# Substitutions in a minibinder against an S9 family peptidase

The target was an S9 family peptidase from the Terrabacteria group.

Target sequence: MILHVHGGPTGAWSPGGTLDAIALCAAGYRVLMPNIRGSATFGGPWVRGLSASWGKADAEDAMAAVDGLVARGLADPQRLGVMGLSYGGFLTQWLIGVTDRFAAAVAENGVANQASAWANSYFGVHYNRRAGLGDPLSDEGMQALWHSSPLRNASRIHTPLLMLQAEEDRVCPASDNEQLFTALKVLGREVELILYPDEHHEMKSSGRPDRRIDRMERTLAWFDRYLRRGWATRSATSC

Starting binder: VEEVFSITKGNATLYAYRNDKTGNHFFVTVVSDKDGDENMIFLLTLEDSPGLSEEELRELAEEAIEAMLDLAEEFEEN

All structures and binding outcomes here were computed predictions, and none was measured.

## E38D+F75D

The first mutant, E38D+F75D, was far inferior by the score to its parent, the starting design. Binder Phe75 had rested on target Thr18, Ile22 and Met33, while binder Glu38 had a backbone hydrogen bond to target Arg30. The mutant could not be placed reliably on the target. A charge facing that largely nonpolar patch was a plausible cause, although neither substitution was tested alone.

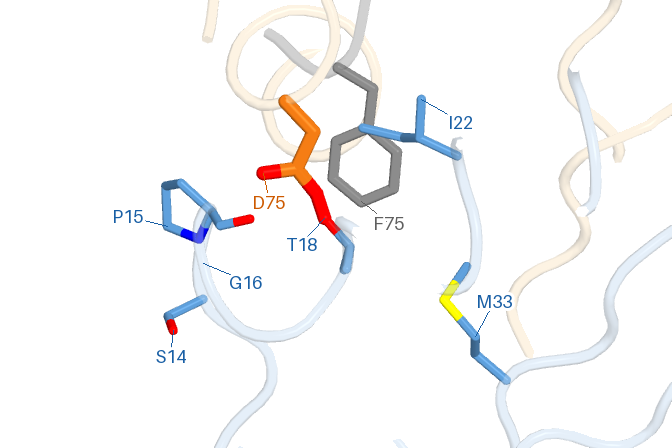
F75D, with the old side chain in gray, the new one in orange, and target residues including Thr18, Ile22 and Met33 in blue. The close-ups each come from a single predicted structure, whose polar contacts are dashed; the discussion ignores those that don't recur across predictions.

## V1E+L43M

V1E+L43M also scored as far inferior. In the parent, Val1 touched target Ala64, and Leu43 paired its backbone with target Met33 while fitting against Pro34, Ala62 and Ala65. No trustworthy complex emerged, so we could only infer that these small nonpolar residues suited the charged glutamate or the longer methionine poorly.

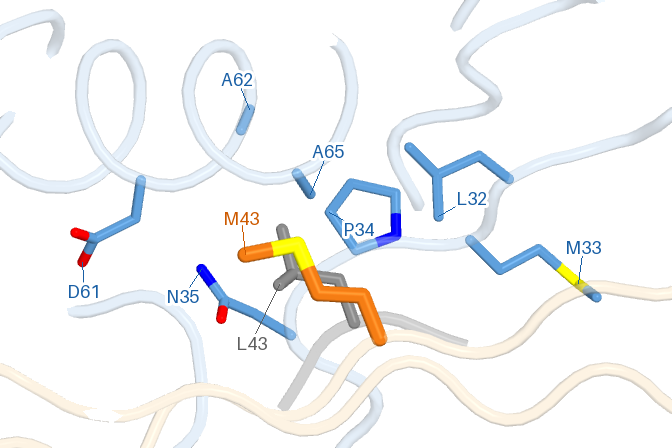
L43M beside target Met33, Pro34, Ala62 and Ala65.

## V1H+E3Q+T22G+M68F

By the score, V1H+E3Q+T22G+M68F was greatly inferior, and its placement was uncertain. Binder Glu3 had formed a salt bridge with target Arg72, and binder Thr22 a hydrogen bond with target Asp61. Removing the charge and the hydroxyl may have hurt, but so may the new rings at binder positions 1 and 68, which had faced target Ala64 and Phe42.

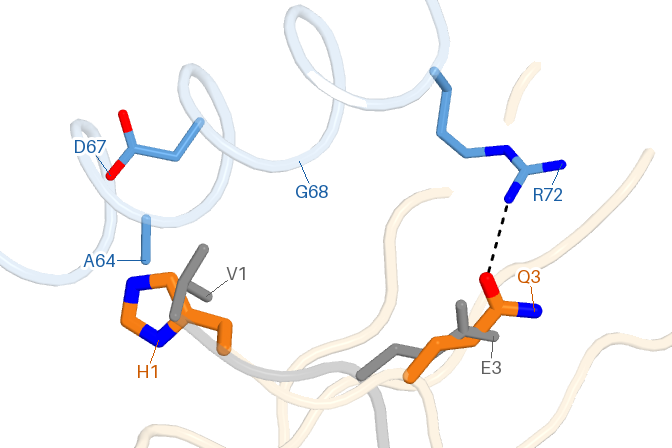
V1H and E3Q near target Ala64, Asp67, Gly68 and Arg72.

## Y15F+F26L+N39P+L60I

Next came Y15F+F26L+N39P+L60I, far inferior by the score and without a dependable bound model. Binder Asn39 had hydrogen-bonded to the backbones of target Cys25 and Val31. Proline has neither a side-chain amide nor a backbone NH, which made it a reasonable suspect, though the other substitutions could not be cleared.

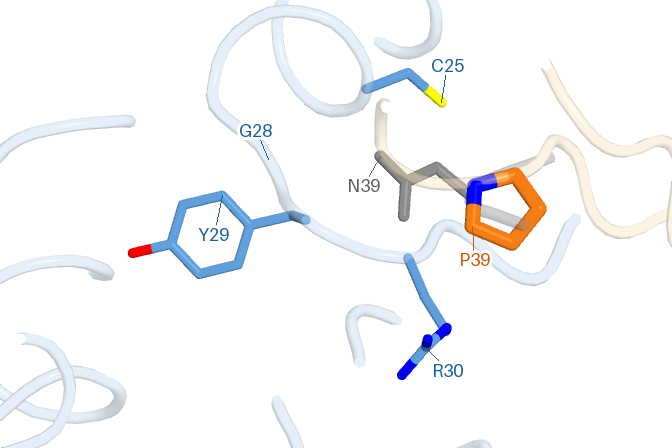
N39P laid onto the parent's pose, near target Cys25, Gly28, Tyr29 and Arg30.

## V1P+A67E

V1P+A67E was superior by the score and became the parent. Binder Pro1 kept valine's contact with target Ala64 and also reached Asp67. Binder Glu67 lay against target Phe42, as alanine had. The compact proline ring may have fitted the target helix better, but either substitution could have supplied the gain.

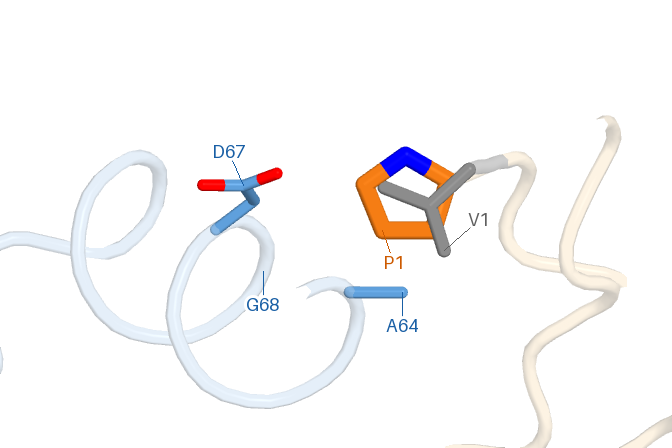
V1P beside target Ala64, Asp67 and Gly68.

## P1W+I41M+F42V+E47N

Against this new parent, P1W+I41M+F42V+E47N scored as far inferior. Binder Trp1 traded target Asp67 for Gly68, and binder Val42 touched target Trp13 and Ile36 where phenylalanine had covered Met33. Binder Asn47 lost glutamate's contact with target Arg48. Binder Met41 kept its backbone pairing and reached additional residues, so wider contact at one position was no guarantee of a better design.

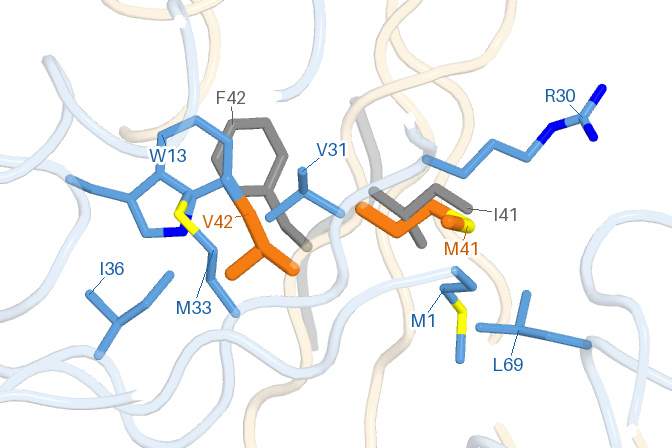
I41M and F42V among target Trp13, Arg30, Met33, Ile36 and Leu69.

## E55D+F75M

The score rated E55D+F75M superior, and both substitutions were carried forward. Binder Met75 touched target Thr18, Ile22 and Met33, the last of which Phe75 had no longer reached in the parent. Elsewhere, binder Glu74 gained a salt bridge to target Arg37. Binder position 55 had no lasting target contact before or after, so a flexible, nonpolar methionine adapting to the patch was the likelier, though unproven, explanation.

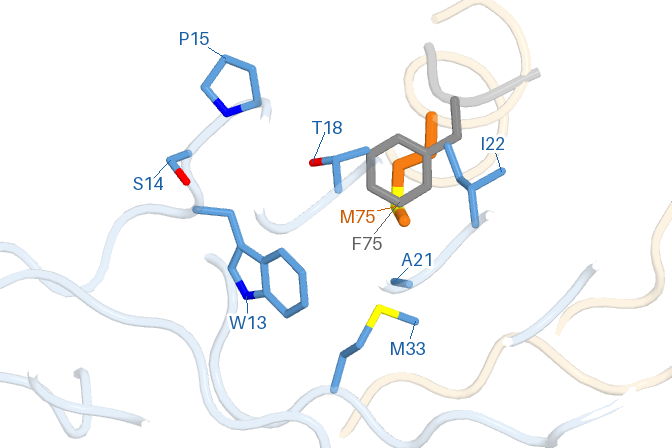
F75M with target Thr18, Ala21, Ile22 and Met33.

## Y17F+P50A

Y17F+P50A proved far inferior by the score. Binder Phe17 still lay over target Gly68 but, lacking the hydroxyl, lost tyrosine's hydrogen bond to Arg72. The salt bridge from binder Glu74 also disappeared. The missing hydroxyl offered the most direct explanation, although replacing binder Pro50, which had no stable target contact, might have loosened its loop.

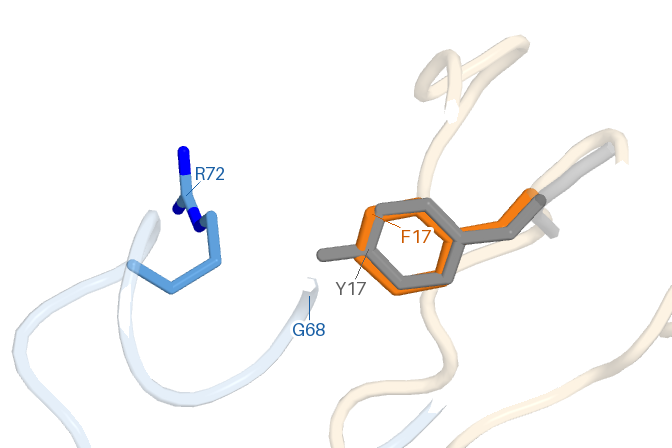
Y17F next to target Gly68 and Arg72.

## V28I+E38W

With V28I+E38W, the design was much inferior by the score. Binder Ile28 touched target Ala65 and Leu69 just as valine had. Binder Trp38 leaned on target Cys25 and lost the backbone hydrogen bond to Arg30, while neighboring binder Asn39 stopped packing against target Cys25 and Tyr29. The bulky indole may have displaced this loop.

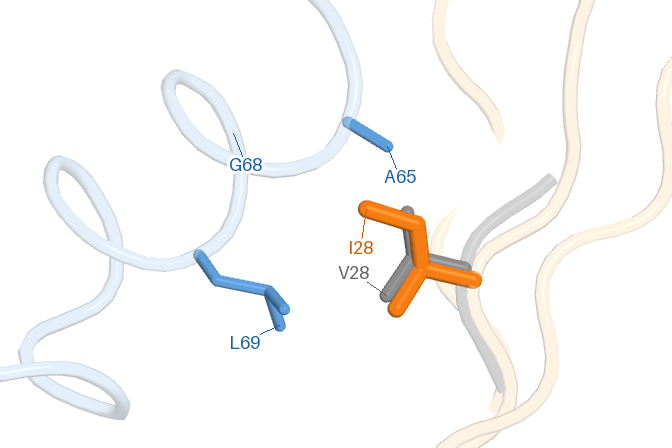
V28I facing target Ala65, Gly68 and Leu69.

## L43I+L60F+E74K+M75S

The mutant L43I+L60F+E74K+M75S was far inferior by the score and yielded no credible complex. On the binder, Lys74 reversed the charge that had paired with target Arg37, and Ser75 withdrew a nonpolar side chain from the patch around target Ile22. Either could have been costly, as could branching near the backbone at binder position 43 or extra bulk at 60.

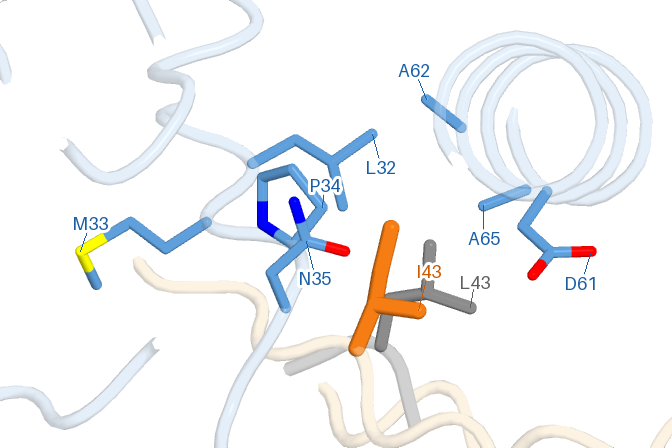
L43I near target Met33, Pro34, Asn35, Ala62 and Ala65.

## E38K+M40F

E38K+M40F likewise scored as greatly inferior. Binder Phe40 settled against target Ile22, Cys25 and Met33, where methionine had only grazed the surface. However, binder Lys38 touched target Cys25 and lost the backbone bond to Arg30, just as tryptophan had. Every mutant replacing binder Glu38 had fared badly, suggesting that glutamate helped position the loop, though it was never changed alone.

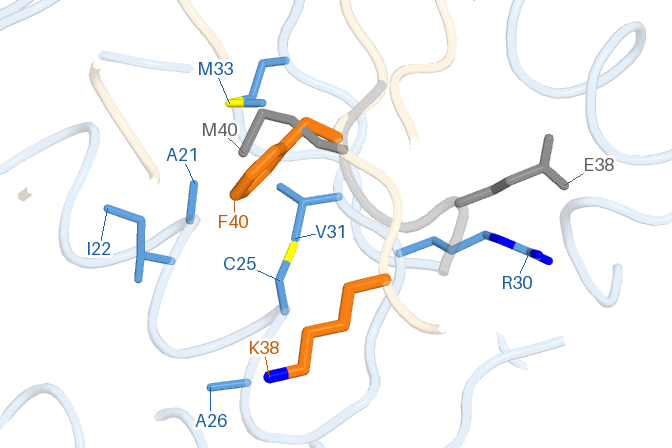
M40F and E38K with target Ile22, Cys25, Arg30 and Met33.

## I41T+L44I+E63R+E67M

By the score, I41T+L44I+E63R+E67M was far inferior. Binder Thr41 kept its backbone pairing and hydrogen-bonded to target Arg30, binder Arg63 bonded to the backbone of target Phe42, and binder Met67 spread onto target Gly38 and Thr41. Meanwhile, binder positions 44 and 64 lost touch with target Trp46. Perhaps the new bonds could not repay that loss and the smaller nonpolar surface at binder position 41, but the contacts did not settle it.

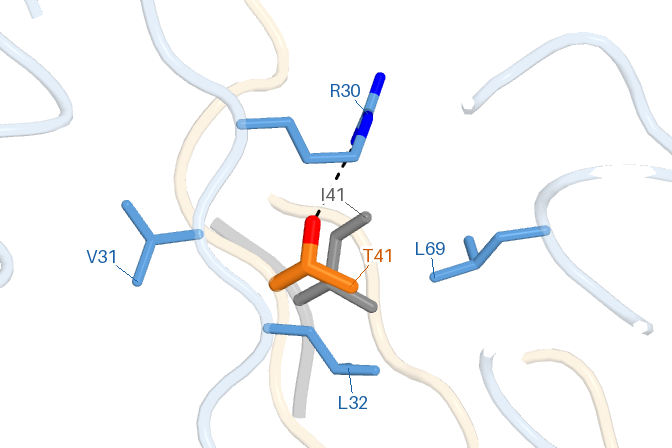
I41T beside target Arg30, Val31, Leu32 and Leu69.

## F26L+L44N+E47K+E63Y

F26L+L44N+E47K+E63Y came out superior by the score and became the parent. Binder Glu47 had formed a salt bridge with target Arg48. Lysine paired with target Asp58 instead and added backbone hydrogen bonds to Pro45 and Arg48, so this region offered a partner for either charge.

Binder Tyr63 lay against target Phe42, which glutamate had only brushed, and hydrogen-bonded to Ser39. Binder Asn44 retained contact with target Trp46, and binder Leu26 kept target Ala64 and Ala65 while adding Asp61. No single substitution could take the credit. Notably, F26L had earlier appeared in a far inferior mutant, showing how companions can mask a tolerated change.

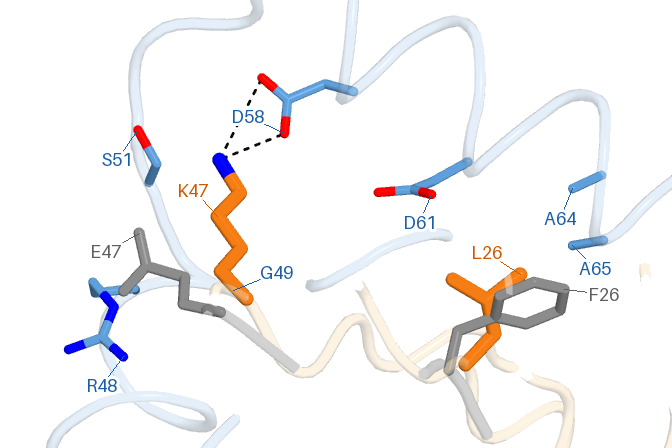
E47K and F26L with target Arg48, Asp58, Asp61, Ala64 and Ala65.

## V28T+G36A

The score judged V28T+G36A far inferior. Binder Thr28 kept valine's contact with target Ala65 but lost Leu69, and binder Val30 came away from target Leu74. Threonine resembles valine in shape, so its hydroxyl was a likely misfit on this nonpolar surface. Binder position 36 had no persistent target contact, though losing glycine could have strained the loop.

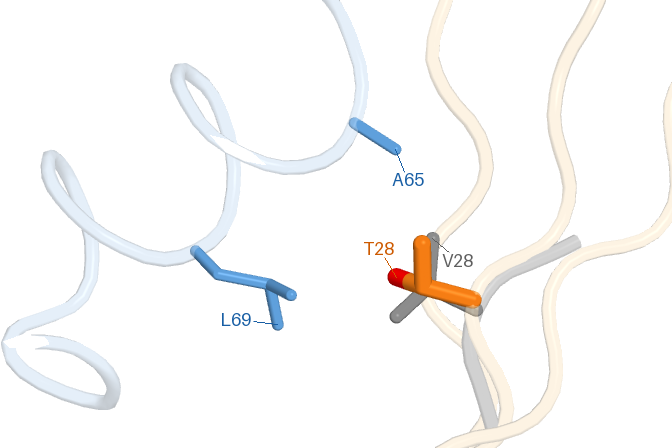
V28T opposite target Ala65 and Leu69.

## L26Q+F27A

L26Q+F27A was far inferior to the parent by the score. Binder Gln26 gained a hydrogen bond to the backbone of target Asp61 but gave up Ala64 and Ala65, which both leucine and phenylalanine had covered. Binder Ala27 still touched target Trp46, with much less side chain, and binder Lys47 lost its hold on target Arg48. Reduced nonpolar packing probably outweighed the new hydrogen bonding.

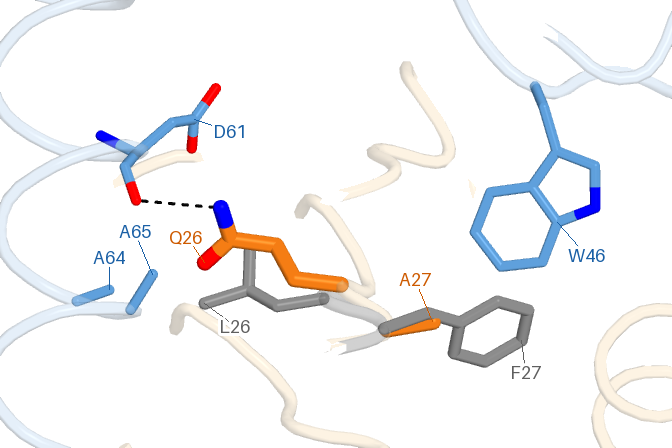
L26Q and F27A near target Trp46, Asp61, Ala64 and Ala65.

## V1P+F26L+L44N+E47K+E55D+E63Y+A67E+F75M

The best design combined V1P+A67E, E55D+F75M and F26L+L44N+E47K+E63Y. It was far superior to the start by the score, and its interface was predicted with confidence.

Final binder: PEEVFSITKGNATLYAYRNDKTGNHLFVTVVSDKDGDENMIFLNTLKDSPGLSEDELRELAEYAIEEMLDLAEEMEEN

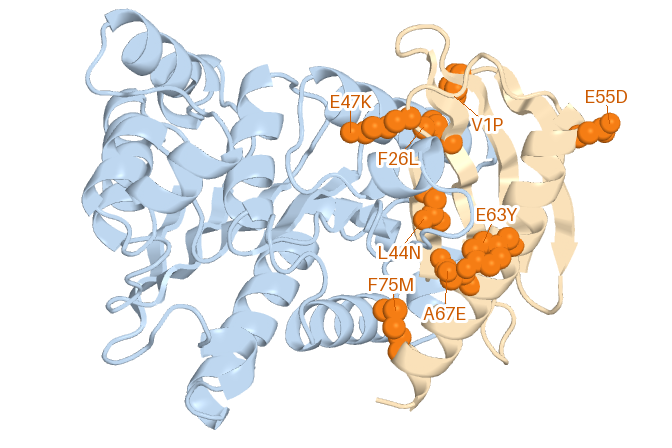
The whole final complex, with the target in pale blue, the binder in pale orange and the side chains that differ from the start as orange spheres.

## What the predictions favored

The predictions favored a binder that paired its backbone, through Asn39, Ile41 and Leu43, with target Val31, Met33 and Asn35. Nonpolar side chains at binder positions 26, 28, 41 and 43 covered the target helix around Ala64, Ala65 and Leu69. Polar partners bordered this core: binder Glu3 and Tyr17 for target Arg72, and binder Asn19, Thr22 and Asn24 for target Asp61.

Farther out, the preferred binder offered a compact Pro1 to target Ala64, a positive Lys47 to target Asp58 and a negative Glu74 to target Arg37. Its aromatic Tyr63 met target Ser39 and Phe42, and its flexible, nonpolar Met75 met target Ile22 and Met33.

Because substitutions always came in groups, the warnings remained inferences. The predictions argued against polar side chains at binder positions 26, 28, 41 and 75, proline at 39, removing the Tyr17 hydroxyl, and replacing Glu38 or Leu43. They favored new contacts that left the backbone pairing and its nonpolar core intact.